Scientist: How does a helical minibinder grip a surface where exposed leucines and a proline sit among charged and polar side chains? That is the problem at this site on an ester cyclase from Sphingomonadales.

The target sequence is MSRNLPMLGRHLAAENDHDLAGTLATLHPDCEFYDHATQQTWTGHAGAEAHYRQHWQAFDVTVERAAGQISFWQGDDVYVAQAVWRGTHIGEFLGIAPSGRQIEQPFTVFVHFRDGLMVAEEFFYDLASLMQQIGGPGIAALDALPFRNAA

The starting binder is SIVELQARILKEDQAEFERVRNDPELHKEALKKARSLVQELEFIISELEGEYAADPGSELLRDTIKDLKKILAKAKVARGKAEAANARLNS

Structure prediction before any mutation:
């Protein structure tokens, strides 16, 4: 059992309640957020606020884990998990106007701890899949690839 | 009379207590916290149960899960009381 599991649970509950103050309270002042799909980075509590407010506004999002999804700790200080973003596309995201569509986006996250606080999160997911769900650009190119038509 | 004055002062103090006790915003915050605690505990217990499944000989994991489930049961009772109180104020 990682010593950081209680703080992670506190963070997830606050995040899913869209409680900014509660969420920031679990974050190290030097925290960094990396979205490896969009290549965006946010730093500090101000960056964290921008990250959460954008995602909450765009999707009314919650982070959920489904049965059979893997999680584990690398030592005490790194949590690795499969999870799912669920919500509704109700606000602008990456220049894409709200579509009103439901989203369900699998992702992998690495959560780093330092001094008992979350100091980094890294998100890995299929941005083309998310764009397809909300009617964003670029998805038609995947359908043109030879392997997509090899049925 | 002095008795009548004291009774009036006590009545005014009691009215202040009732205003604070019946503040809808304080009840909403208490409910939010009660729900958040249940979410936190359910997540932690679920993660530890996965670890225990991979290490079923661990007495530490077994006993920790058992203790947390007792705390969760109490948190669920508190949430139910907060939900009932909040429903009365909003109905």
């Amino acid at each position: 059992m990682s010593r950081n599991l209680p703080m992670l649970g506190r963070h997830l509950a606050a995040e899913n309640d869209h409680d900014l103050a509660g969420t920031l309270a679990t974050l190290h002042p030097d925290c960094e957020f990396y979205d490896h799909a969009t290549q965006q980075t946010w730093t500090g509590h101000a960056g964290a606020e921008a990250h959460y407010r954008q995602h909450w506004q765009a999707f009314d999002v919650t982070v959920e884990r489904a049965a059979g999804q893997i999680s584990f700790w690398q030592g005490d200080d790194v949590y690795v998990a499969q999870a799912v973003w669920r919500g509704t596309h109700i606000g602008e995201f990456l220049g894409i106007a709200p579509s009103g569509r439901q989203i369900e986006q699998p992702f992998t996250v690495f959560v780093h701890f330092r001094d008992g606080l979350m100091v980094a999160e890294e998100f890995f997911y299929d941005l083309a899949s998310l764009m397809q769900q909300i009617g964003g650009p670029g998805i038609a190119a995947l359908d043109a690839l030879p392997f997509r038509n090899a049925a | 009379s002095i008795v009548e004055l004291q009774a009036r002062i006590l009545k005014e103090d009691q009215a202040e207590f009732e205003r604070v006790r019946n503040d809808p915003e304080l009840h909403k915050e208490a409910l939010k916290k009660a729900r958040s605690l249940v979410q936190e505990l359910e997540f932690i217990i679920s993660e530890l149960e996965g670890e225990y499944a991979a290490d079923p000989g661990s007495e530490l994991l077994r006993d920790t899960i058992k203790d947390l489930k007792k705390i969760l049961a109490k948190a669920k009772v508190a949430r139910g009381k907060a939900e009932a109180a909040n429903a009365r104020l909003n109905s």

Colleague: It has to cover the greasy parts without stranding the polar groups. Its second helix lies along a target helix, from L5 to D17, and also reaches the target's R65, S71 and Y79. Every structure and outcome here is a computer prediction, with nothing measured.

Scientist: The binder's E40 rests against the target's G9 and R10. What does E40->Q do?

Colleague: Predicted affinity is higher, and this mutant becomes the working design. Q40 touches the same residues, while the binder's T64 loses the target's M1. A neutral amide may be easier to bury partly than a carboxylate, but the contacts don't explain the gain.

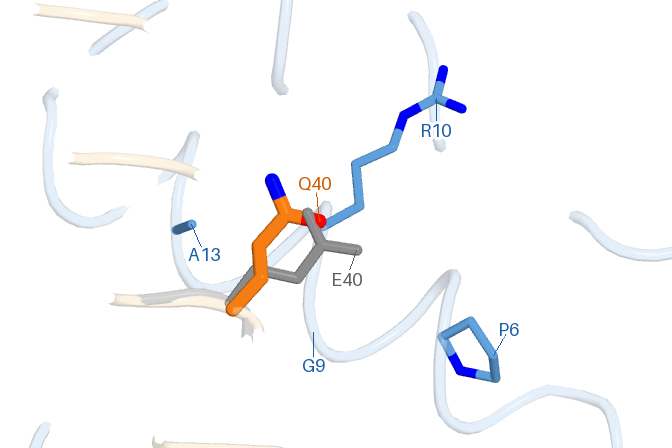
E40->Q near the target's P6, G9, R10 and A13, with the old side chain gray, the new one orange and target residues blue. Throughout, dashed lines are the polar contacts of just the one model drawn; a bond that most other predictions lack is treated as absent in the text.

Scientist: And E47->Q? That glutamate touches the target's L5 and Y79, forms a salt bridge with R65, and hydrogen-bonds to S71 and Y79.

Colleague: Predicted binding is far weaker, and no reliable bound arrangement emerges. Glutamine keeps the shape but loses the charge, so the arginine and hydroxyls probably favor a carboxylate. E47 stays.

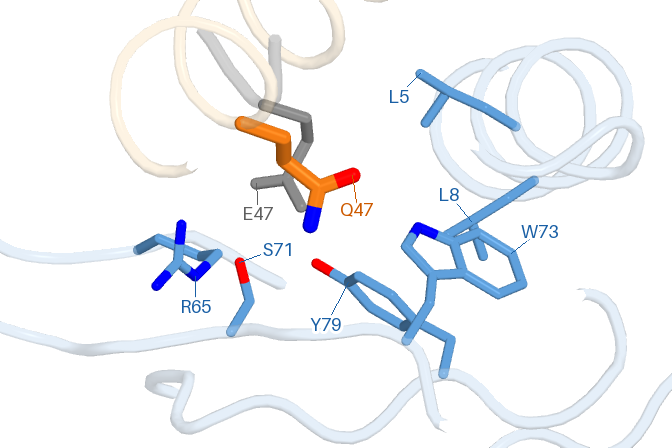
E47->Q, laid onto the earlier design's pose, with the target's L5, L8, R65, S71, W73 and Y79.

Scientist: Take E29->K, L60->Y and A82->T together. Of these, only L60 steadily touches the target, at M1.

Colleague: The mutant is predicted to bind more tightly, so all three carry forward. Y60 lies against M1, the binder's L61 loses that contact, and K29 and T82 make no lasting ones. No single mutation can be credited.

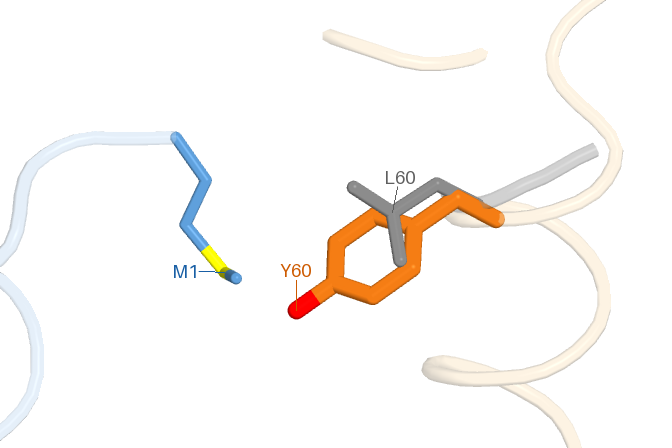
L60->Y beside the target's M1.

Scientist: What about I44->P, where the isoleucine sits against the target's L5?

Colleague: It is predicted to bind much more weakly and is dropped. P44 touches the target's L5 and G9, the binder's F43 gains that same leucine, and Q40 loses G9. Proline lacks the backbone NH a helix needs, so it likely distorts the main binding helix.

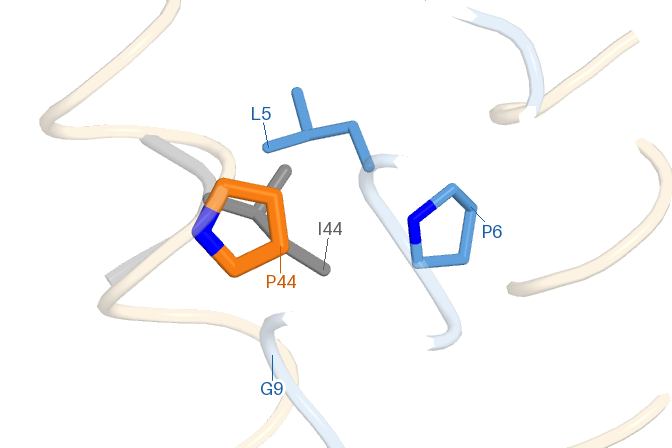
I44->P with the target's L5, P6 and G9.

Scientist: In the binder's first helix, Q6 only grazes the target's P6. How does Q6->Y fare?

Colleague: Predicted binding is stronger, and Y6 joins the working design. It settles against P6, and the binder's K32 gains a salt bridge with the target's D17. Aromatic faces stack well on proline rings, which may explain the gain.

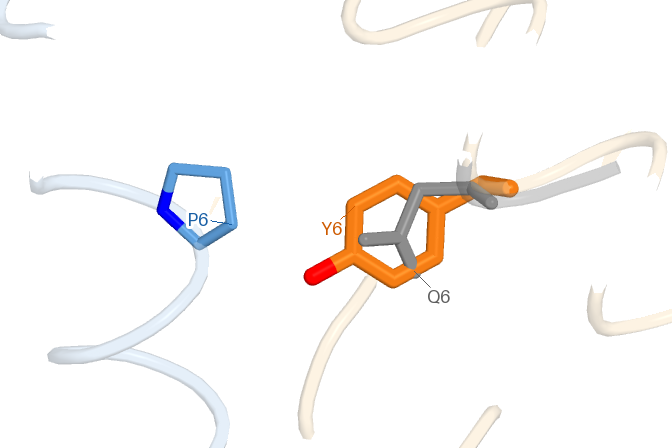
Q6->Y beside the target's P6.

Scientist: The binder's Y60 touches the target's M1. What happens with the reversal Y60->L?

Colleague: Predicted affinity is essentially unchanged, so Y60 remains. L60 has no steady contact. That suggests the tyrosine adds little here, and the earlier triple mutant may owe its gain to the other mutations or their combination.

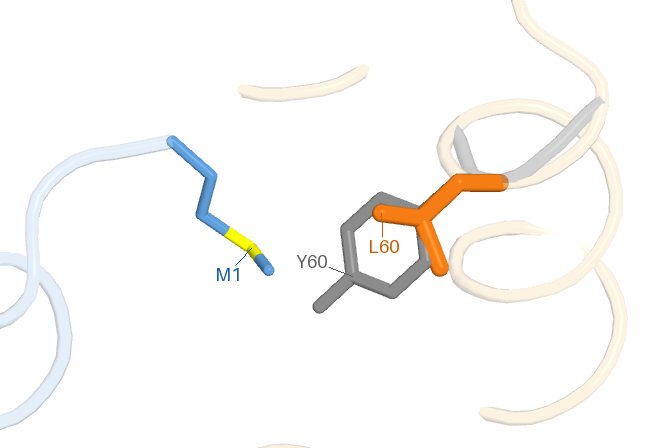
Y60->L near the target's M1.

Scientist: Now I2->M, L5->I and Y6->W in the binder. All three original residues touch the target's P6, and I2 also meets its M1.

Colleague: Predicted affinity is far lower, and none is kept. M2 keeps its contacts and adds the target's L5, W6 stays on P6, and I5 loses touch. Branching near the backbone at I5, or the bulk of W6, could spoil the fit, but their effects can't be separated.

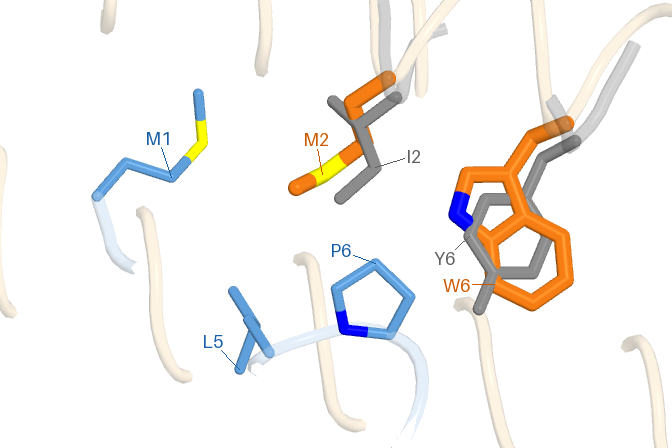
I2->M and Y6->W with the target's M1, L5 and P6.

Scientist: And Y6->F, at the tyrosine lying against the target's P6?

Colleague: The mutant is predicted to bind about as tightly, and the working design keeps Y6. F6 also rests on P6, so the ring seems to matter more than the hydroxyl.

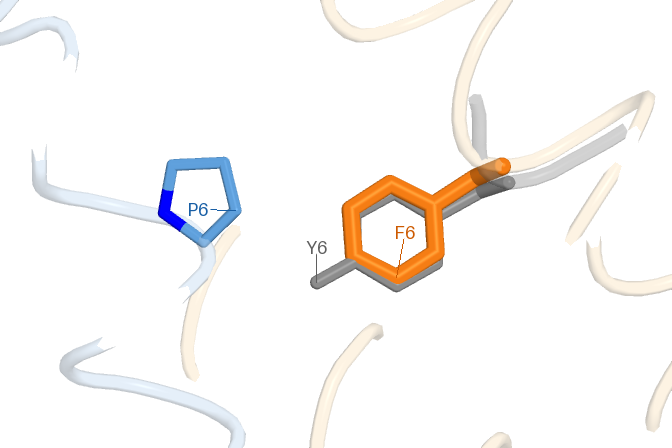
Y6->F beside the target's P6.

Scientist: The binder's L48 covers the target's M1 and L5. What does L48->P give?

Colleague: Much weaker predicted binding, so the leucine stays. P48 reaches only M1, the binder's I2 loses M1, and E47 loses its salt bridge to the target's R65. Proline probably both removes hydrophobic cover and bends the helix beside that glutamate.

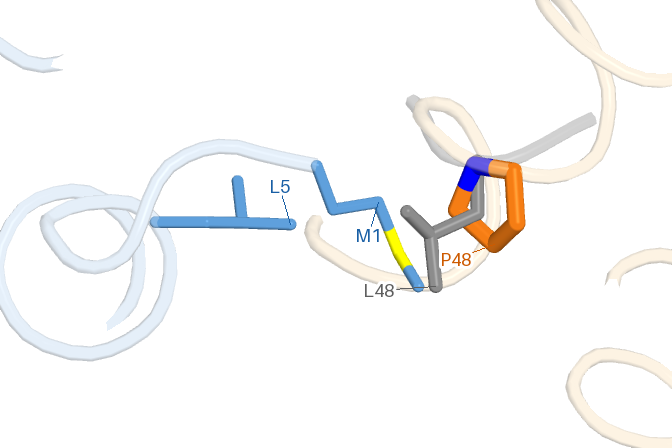
L48->P with the target's M1 and L5.

Scientist: What about Y60->K, putting a charge where the ring meets the target's M1?

Colleague: Predicted binding holds about level, and the mutation isn't adopted. K60 makes no persistent contact, and the salt bridge from the binder's K32 to the target's D17 disappears. Neither interaction appears to contribute much.

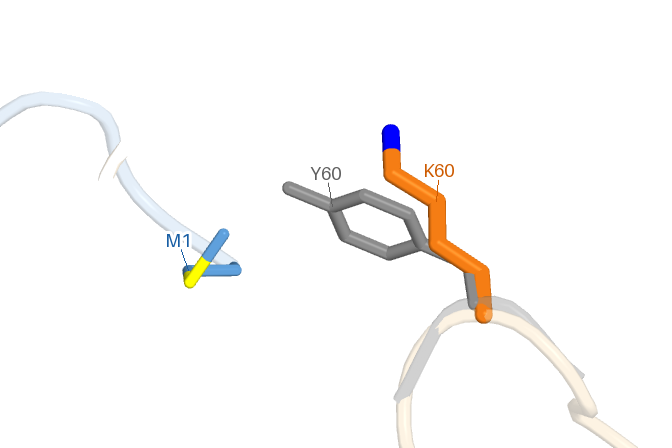
Y60->K near the target's M1.

Scientist: The binder's F43 nestles against the target's L8, G9 and L12. How does F43->W do?

Colleague: It is predicted to bind far more weakly, so F43 is retained. The binder shifts, with W43 touching the target's L12, V63, E64 and R65 and hydrogen-bonding to Y79. The binder's Y6 leaves the target's P6, its I2 leaves M1, and its K32 trades D17 for D60. The indole is probably too large for the hollow over G9, and the new contacts don't compensate.

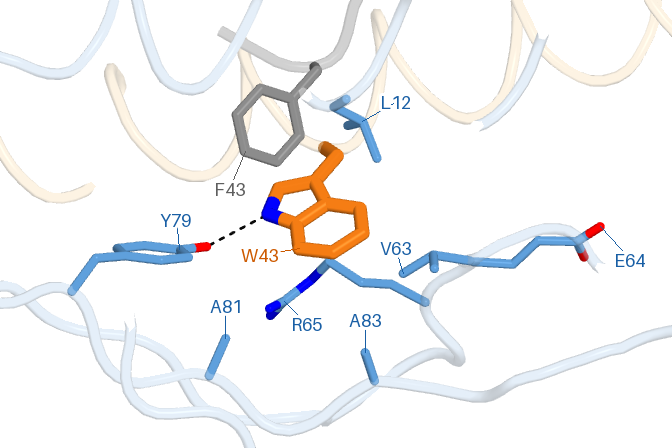
F43->W with the target's L12, V63, E64, R65, Y79, A81 and A83.

Scientist: Consider E47->T, at the glutamate that touches the target's L5 and bonds with R65, S71 and Y79.

Colleague: Predicted affinity is lower, and E47 stays. T47 keeps only the contact with L5, presumably being uncharged and too short for the polar partners. The contacts don't say why it costs less than glutamine.

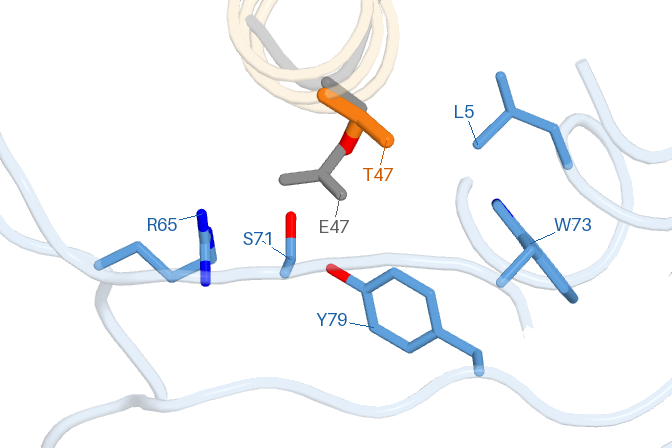
E47->T with the target's L5, R65, S71, W73 and Y79.

Scientist: And Y60->F, removing the hydroxyl from the ring against the target's M1?

Colleague: There is no real change in predicted affinity, so Y60 stands. F60 still touches M1. With leucine and lysine also tolerated, this position seems undemanding.

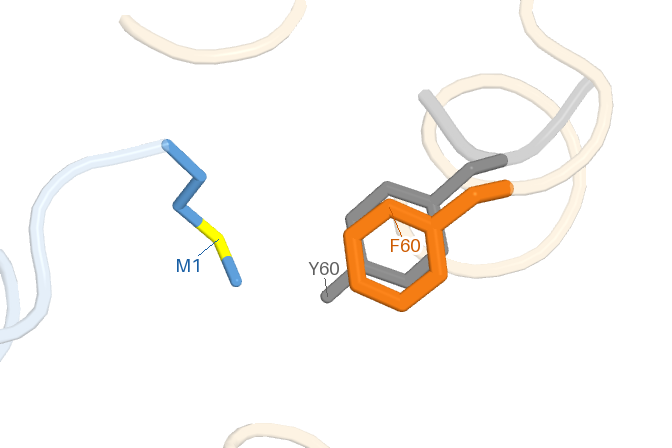
Y60->F beside the target's M1.

Scientist: Next come Q39->L, Q40->E and E47->Y together. Q39 just brushes the target's A13, Q40 meets G9 and R10, and E47 touches L5 while bonding with R65, S71 and Y79.

Colleague: Predicted binding is much weaker, and the set is discarded. L39 rests on A13, E40 adds a salt bridge to R10, and Y47 touches the target's L5, W73 and Y79, hydrogen-bonding to W73. Position 47's old polar bonds vanish. The binder's K32 also loses D17, L48 loses L5, and E51 loses its hydrogen bond to the M1 backbone. Losing E47 is a likely cause, given the other substitutions there, though Q40->E also undoes an earlier gain.

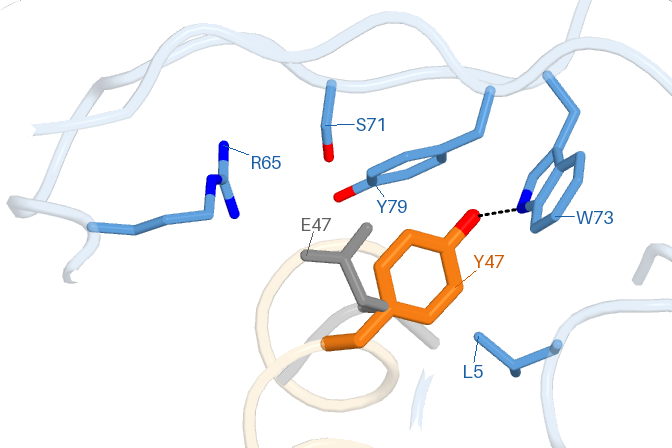
E47->Y with the target's L5, R65, S71, W73 and Y79.

Scientist: The binder's K32 forms salt bridges with the target's D17 and D19. What does K32->R do?

Colleague: Predicted affinity is about the same, and K32 is kept. R32 holds no steady contact, so these bridges probably add little, as is common where water competes for the charges.

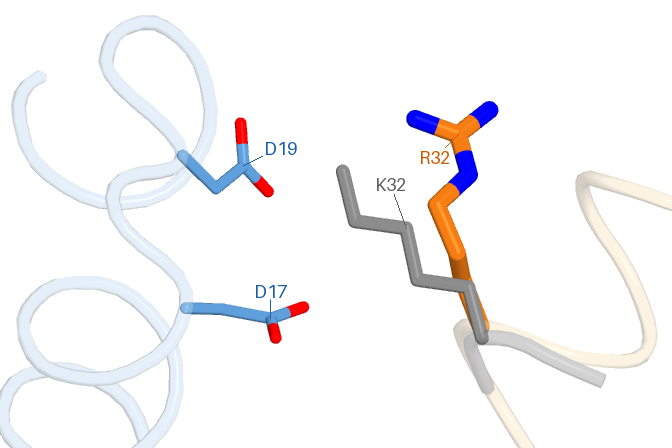
K32->R near the target's D17 and D19.

Scientist: Which design comes out best overall?

Colleague: The one carrying Q6->Y, E29->K, E40->Q, L60->Y and A82->T. Its interface is modelled with confidence, and it is predicted to bind far more tightly than the start.

Its sequence is SIVELYARILKEDQAEFERVRNDPELHKKALKKARSLVQQLEFIISELEGEYAADPGSEYLRDTIKDLKKILAKAKVARGKTEAANARLNS

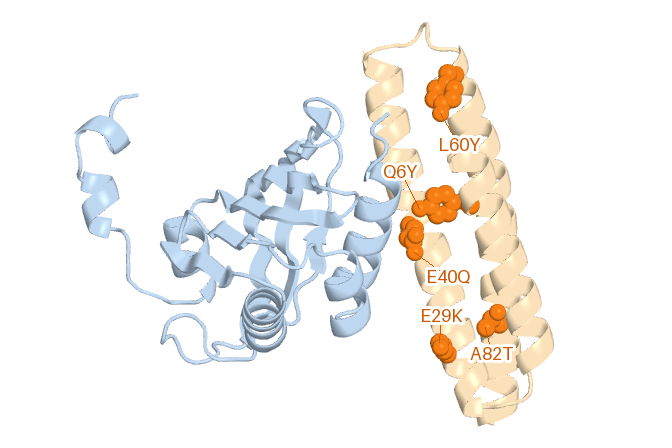
The final complex, with the target pale blue, the binder pale orange and side chains that differ from the start as orange spheres.

Scientist: So what does this target want from a binder?

Colleague: The predictions favor an unbroken second helix with glutamate at 47, facing the target's R65, S71 and Y79. Around it they favor phenylalanine at 43 over the target's L8, G9 and L12, and aliphatic side chains at 44 and 48 against its L5. Glutamine is preferred to glutamate at binder position 40, and tyrosine or phenylalanine at 6 suits the target's P6. Binder position 60 is permissive, and 32 accepts lysine or arginine. The predictions argue against proline at 44 or 48, tryptophan at 43, and giving up the carboxylate at 47, even when the replacement brings new contacts.